Researcher: The target is blasticidin-S deaminase from Actinomycetes: MRDTDRALVQAAMAVVKLRCRSDNHTVAAAARTTDGRVFTGVNVYHFTGGPCAEVVAIGAAATQGAGELETIVAVGDRGRGVIPPCGRCRQVLLDYFPSIRVIVGPPEALRAVPVADLLPETYVWSDHQVEVPAGPPRTGVWPMPVVPGSRQAAED

The starting design is a 64-residue minibinder: MYLWSNLVVYFDRGQLVIKSFYVEARSEREAERKAERVARKILKLYGKNLEQSAVYVRRERRLN

How does it sit?

Modeller: Its strands lie against a helical stretch of the target. Binder L7, V9, F11 and L16 cover target residues from A7 to R19, while binder S53, A54, Y56 and R58 run alongside, from target K17 back to D3. All structures and outcomes here are computed, not measured.

Researcher: The first trial is L7→N. What happens?

Modeller: Binder L7 rests against target A7 and Q10. The variant is far superior by the score and becomes the current lead. N7 hydrogen-bonds to Q10, suggesting that a polar partner suits this glutamine. Binder L16 also shifts from target V15 to A11.

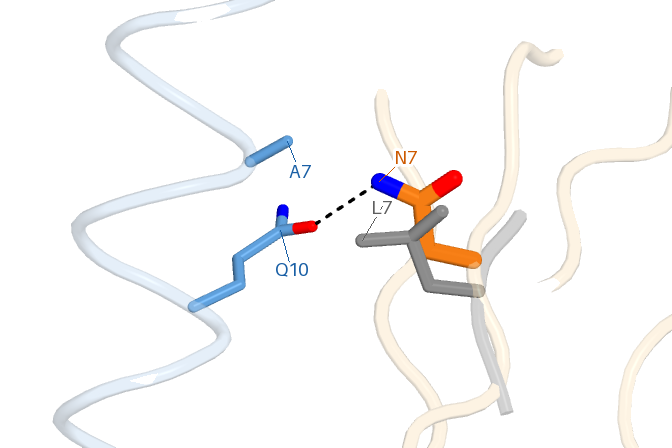
L7→N beside target A7 and Q10, with the old side chain gray, the new one orange and target residues blue. Throughout, dashed lines are the polar contacts of just the one model drawn; the description keeps to bonds found in a majority of the models.

Researcher: And A54→S with Y56→R, in the third strand?

Modeller: A54 touches target A14; Y56 lies against target Q10 and M13 and hydrogen-bonds to A14's backbone. Much weaker binding is expected, and no reliable placement emerges. Losing nonpolar contact may be responsible, but neither substitution can be singled out.

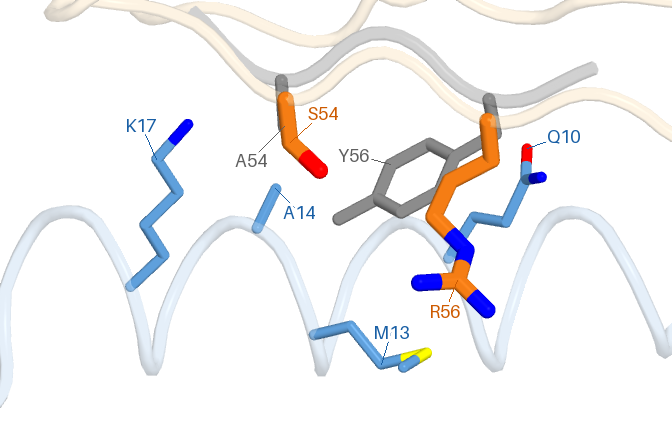
A54→S and Y56→R with target Q10, M13, A14 and K17.

Researcher: What about R58→H?

Modeller: R58 forms a salt bridge with target D3 but presses against the likewise positive target R6. Histidine is superior by the score and joins N7 in the current lead. It touches R6 and hydrogen-bonds to it; being mostly neutral, it probably relieves the repulsion.

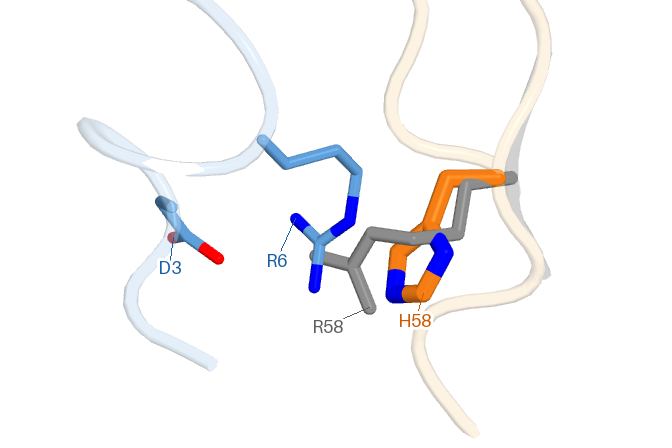
R58→H with target D3 and R6.

Researcher: L16→M together with E51→V?

Modeller: L16, in the second strand, contacts target A11, and loop residue E51 grazes target L18. The pair is far inferior by the score. Without a dependable bound structure, the cause stays open.

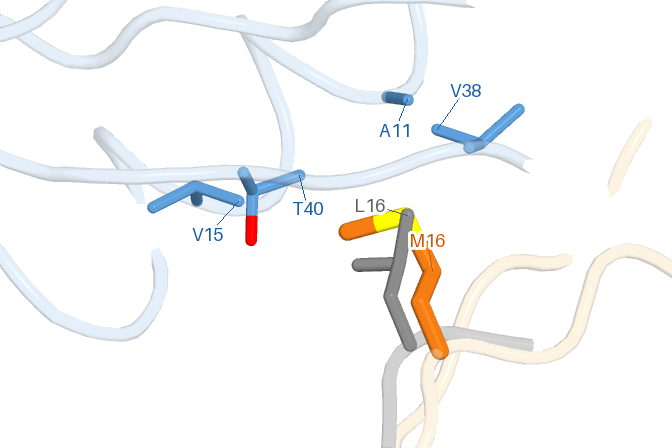
L16→M with target A11, V15, V38 and T40.

Researcher: How do L16→Y and H58→Y fare?

Modeller: L16 meets target A11, while H58 hydrogen-bonds to target R6. This design is expected to be a much weaker binder, and its position is uncertain. Two larger rings might crowd the interface, though their effects cannot be separated.

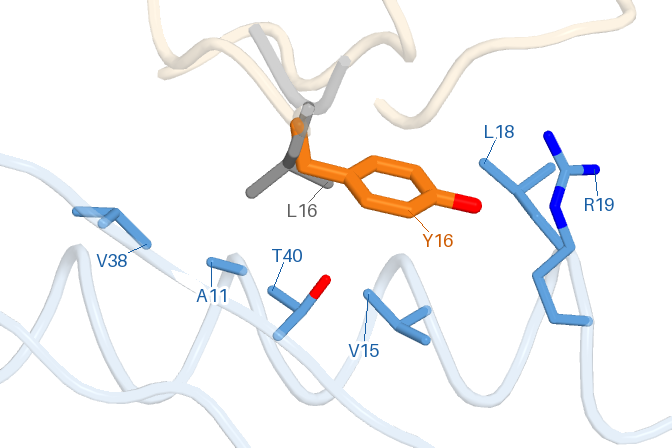
L16→Y with target A11, V15, L18, R19, V38 and T40.

Researcher: What does S53→M do?

Modeller: S53, in the loop before the third strand, makes a backbone hydrogen bond to target K17. By the score, methionine is far inferior. That bond survives and binder E60 gains a salt bridge with target R6, so the contacts do not explain the drop.

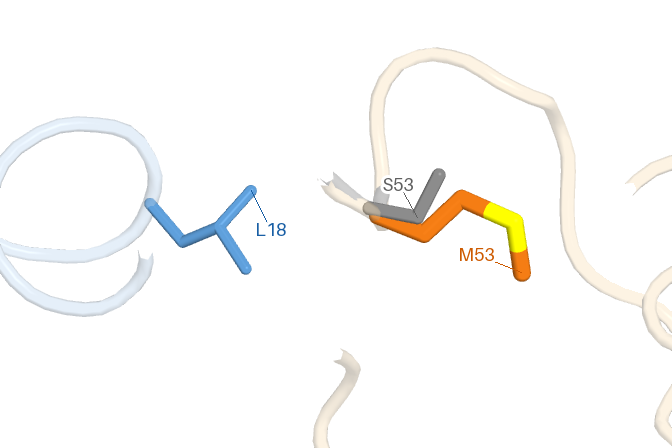
S53→M beside target L18.

Researcher: And L16→F?

Modeller: Replacing the leucine that touches target A11 leaves the score about level, so the current lead keeps L16. F16 reaches target V15, R19 and T40, and binder V9 and I18 gain contacts, but binder F11 loses target V15 and L18. Gains and losses plausibly cancel.

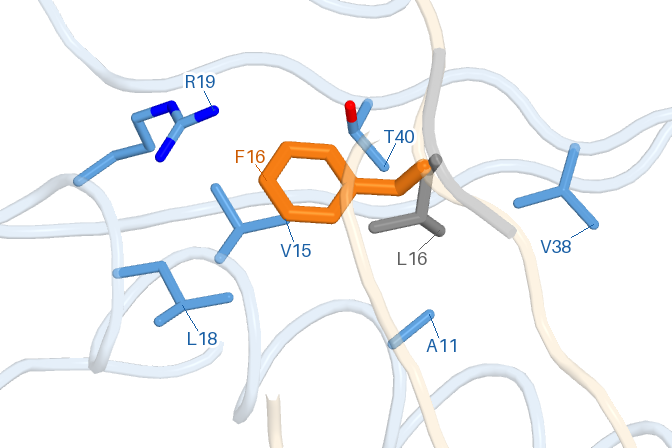
L16→F with target A11, V15, L18, R19, V38 and T40.

Researcher: What about Q52→L, in the loop?

Modeller: Q52 only brushes target L18. Predicted binding is much weaker. Leucine makes the same marginal contact, so the interface offers no explanation.

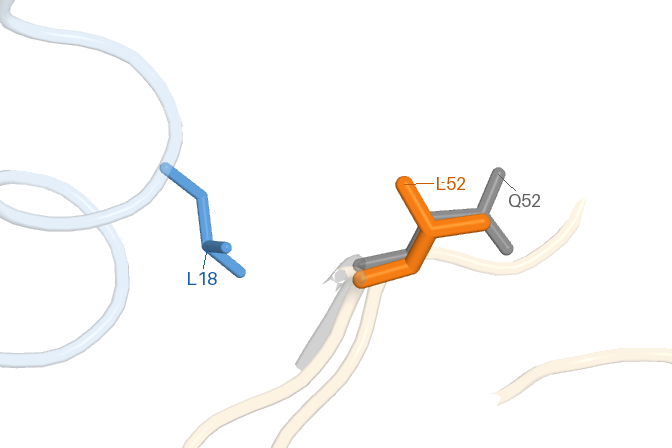
Q52→L beside target L18.

Researcher: How does A54→I compare?

Modeller: A54 sits against target A14. The substitution is far inferior by the score. I54 touches target A14 and K17, and binder Y56 gains a hydrogen bond to target Q10's backbone, but binder S53 loses its bond to K17. The branched side chain may be too bulky for this close approach.

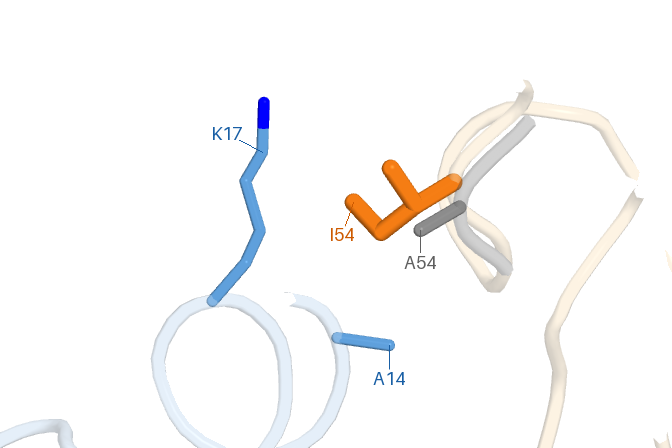
A54→I with target A14 and K17.

Researcher: And S53→F?

Modeller: The serine has its backbone bond to target K17. With phenylalanine, a much weaker binder is expected. F53 merely skims target K17 and L18, although binder Y56 gains contact with target A14. Perhaps the loop accommodates the ring poorly.

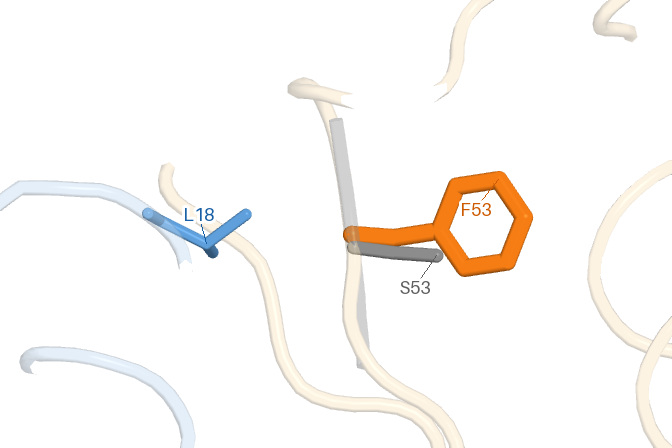
S53→F beside target L18.

Researcher: What comes of N7→I with A54→D?

Modeller: N7 hydrogen-bonds to target Q10, and A54 contacts target A14. The result is far inferior by the score, with no trustworthy arrangement. Isoleucine's side chain cannot hydrogen-bond, and aspartate brings charge to a nonpolar spot; either could hurt.

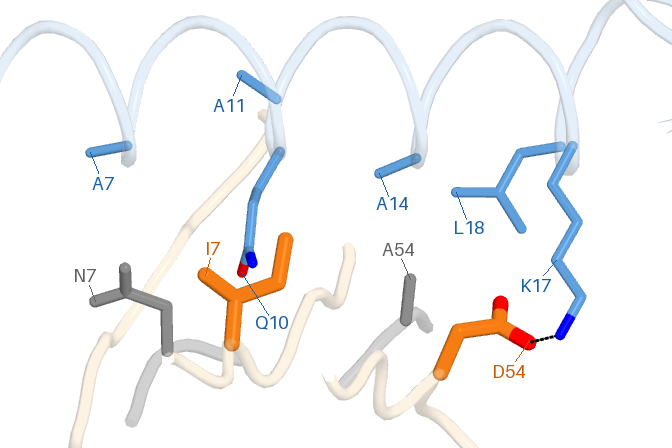
N7→I and A54→D with target A7, Q10, A11, A14, K17 and L18.

Researcher: And F11→D with Y56→D?

Modeller: F11 covers target V15, L18 and R19; Y56 engages target Q10, M13 and A14. Binding is predicted to be much weaker, and the complex is unresolved. Exchanging both rings for short, charged groups probably removes much of the hydrophobic contact.

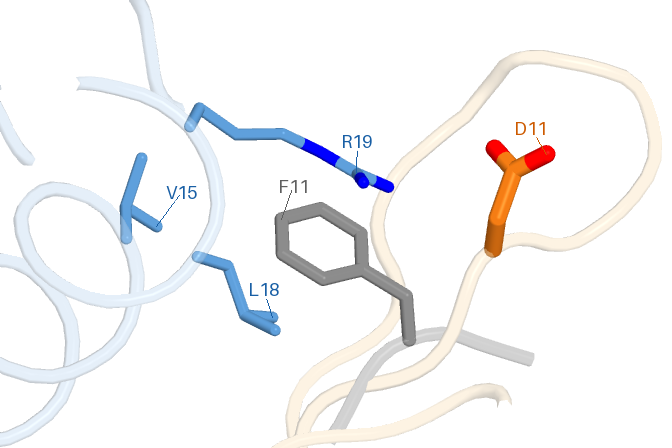
F11→D with target V15, L18 and R19.

Researcher: What about S53→N plus Y56→F?

Modeller: S53 bonds to target K17, while Y56 touches target Q10 and M13 and bonds to A14's backbone. The score rates this pair far inferior. No convincing binding mode appears, and this trial alone cannot apportion the loss.

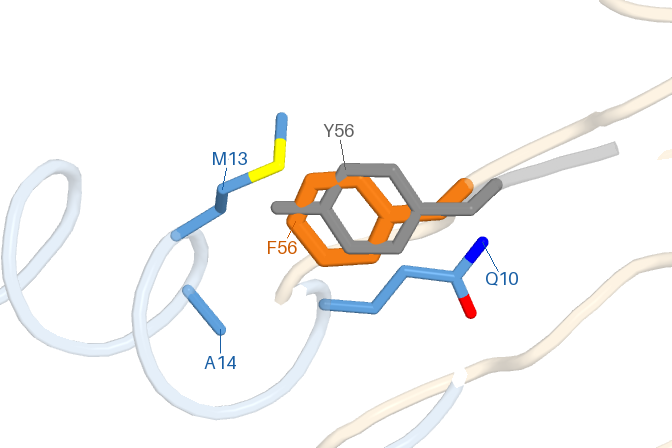
Y56→F with target Q10, M13 and A14.

Researcher: S53→D on its own?

Modeller: Again the starting contact is the backbone bond to target K17. The variant is expected to bind much more weakly and cannot be placed reliably. A negative charge near that lysine apparently cannot replace what serine provides.

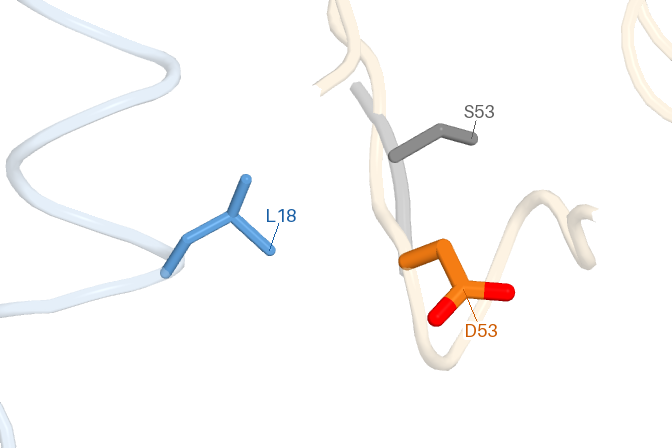
S53→D beside target L18.

Researcher: And S53→V?

Modeller: In place of the serine bonded to target K17, valine is far inferior by the score. It only grazes target K17 and L18; binder F11 loses target V15, while binder Y56 and E60 gain contacts. Since methionine keeps the bond and also suffers, serine may matter for the loop's shape.

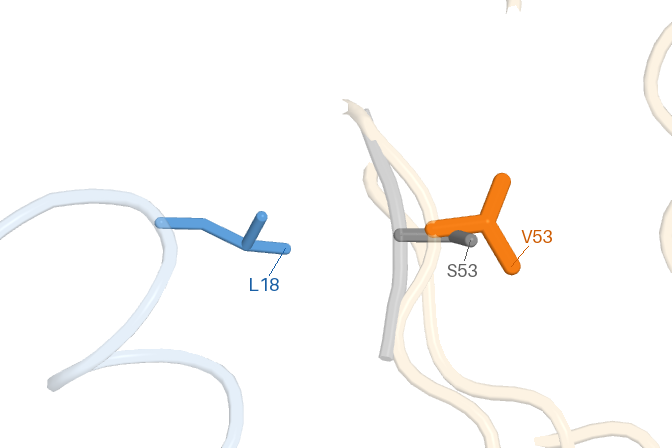
S53→V beside target L18.

Researcher: What does F11→W give?

Modeller: F11, in the first strand, lies over target V15, L18 and R19. Tryptophan is expected to make a weaker binder. It touches the same residues, so the contacts give no clear reason; the larger ring may fit less comfortably.

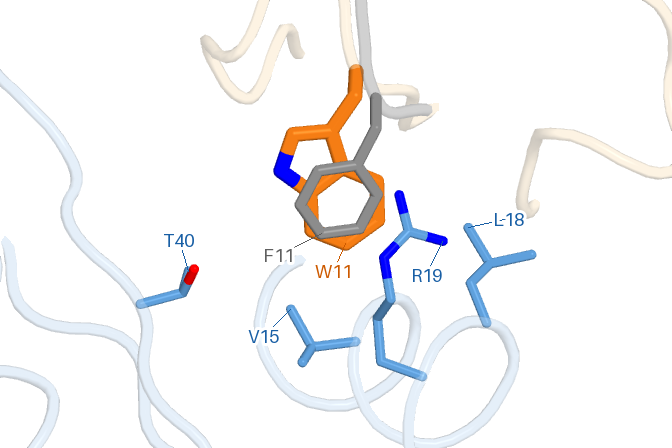
F11→W with target V15, L18, R19 and T40.

Researcher: How about V9→I with Y56→F?

Modeller: V9, in the first strand, touches target A14; Y56 contacts target Q10 and M13 and bonds to A14's backbone. This pair is superior by the score, and both enter the current lead. I9 spans Q10 and A14, while F56 keeps Q10 and M13 without the hydrogen bond. Added nonpolar contact may help, though neither substitution earns separate credit. Tolerance of F56 here points toward S53→N as the earlier pair's problem.

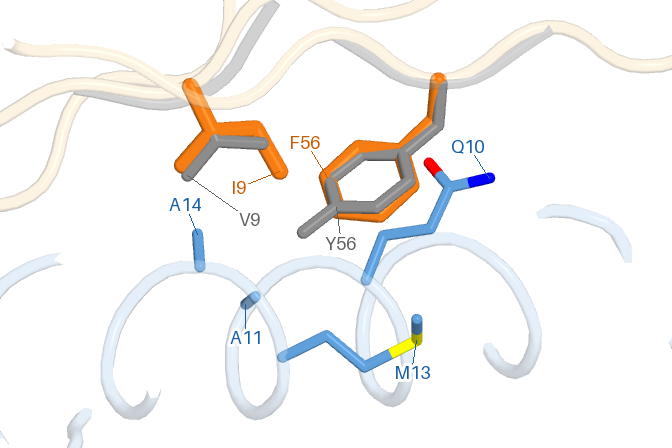
V9→I and Y56→F with target Q10, A11, M13 and A14.

Researcher: And H58→R?

Modeller: H58 touches and hydrogen-bonds to target R6. Restoring arginine is inferior by the score. R58 still touches R6 but lacks the hydrogen bond and brings like charges together, supporting the repulsion explanation.

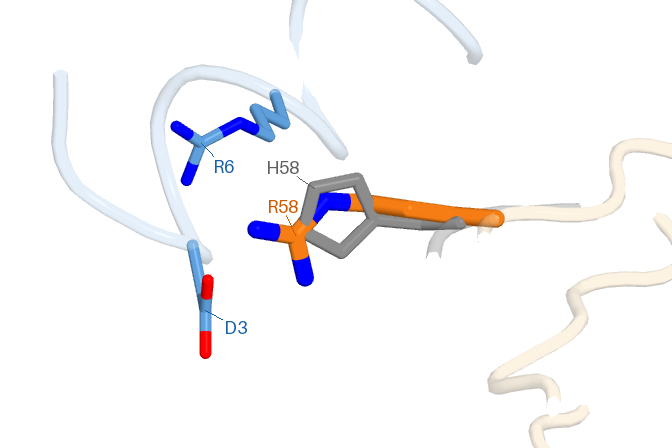
H58→R with target D3 and R6.

Researcher: What happens with L16→A?

Modeller: L16 rests on target A11. Expected binding is essentially unchanged, and the current lead stands. A16 touches target V38 and forms a backbone-to-backbone hydrogen bond with it. Other contacts rearrange: binder Q15 gains target R37, for example, while binder F11 loses target R19 and binder S53 loses its bond to target K17. These changes seem to balance.

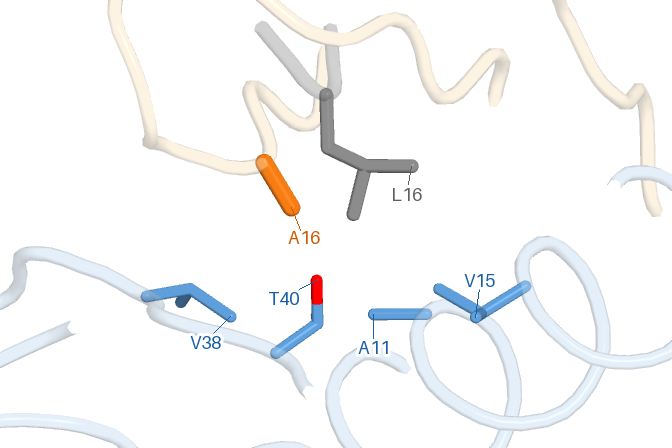
L16→A with target A11, V15, V38 and T40.

Researcher: Which design is best overall?

Modeller: The one carrying L7→N, V9→I, Y56→F and R58→H, which is far superior to the start by the score and has a confidently predicted interface.

Its sequence is: MYLWSNNVIYFDRGQLVIKSFYVEARSEREAERKAERVARKILKLYGKNLEQSAVFVHRERRLN

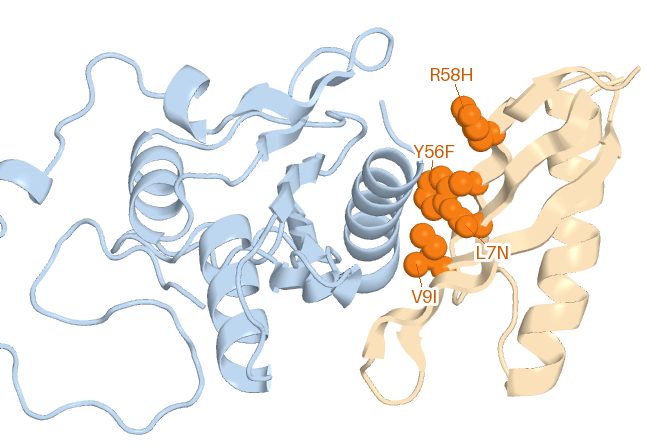
The whole final complex, with the target pale blue, the binder pale orange and side chains that differ from the start as orange spheres.

Researcher: What does this target want from a binder?

Modeller: The predictions favor nonpolar side chains fitted closely along the target helix: binder I9 and a small A54 against target A14, F56 over target Q10 and M13, and F11 across target V15, L18 and R19. Beside these, they favor neutral hydrogen-bonding partners, N7 for target Q10 and H58 for target R6. Binder position 16 is more permissive, accepting leucine, phenylalanine or alanine.

They also favor keeping Q52 and S53 in the binder's loop, despite their modest contacts. The things to avoid are positive charge facing target R6, extra bulk at binder positions 11 and 54, and probably charge at 11, 54 or 56, although that evidence comes only from paired substitutions.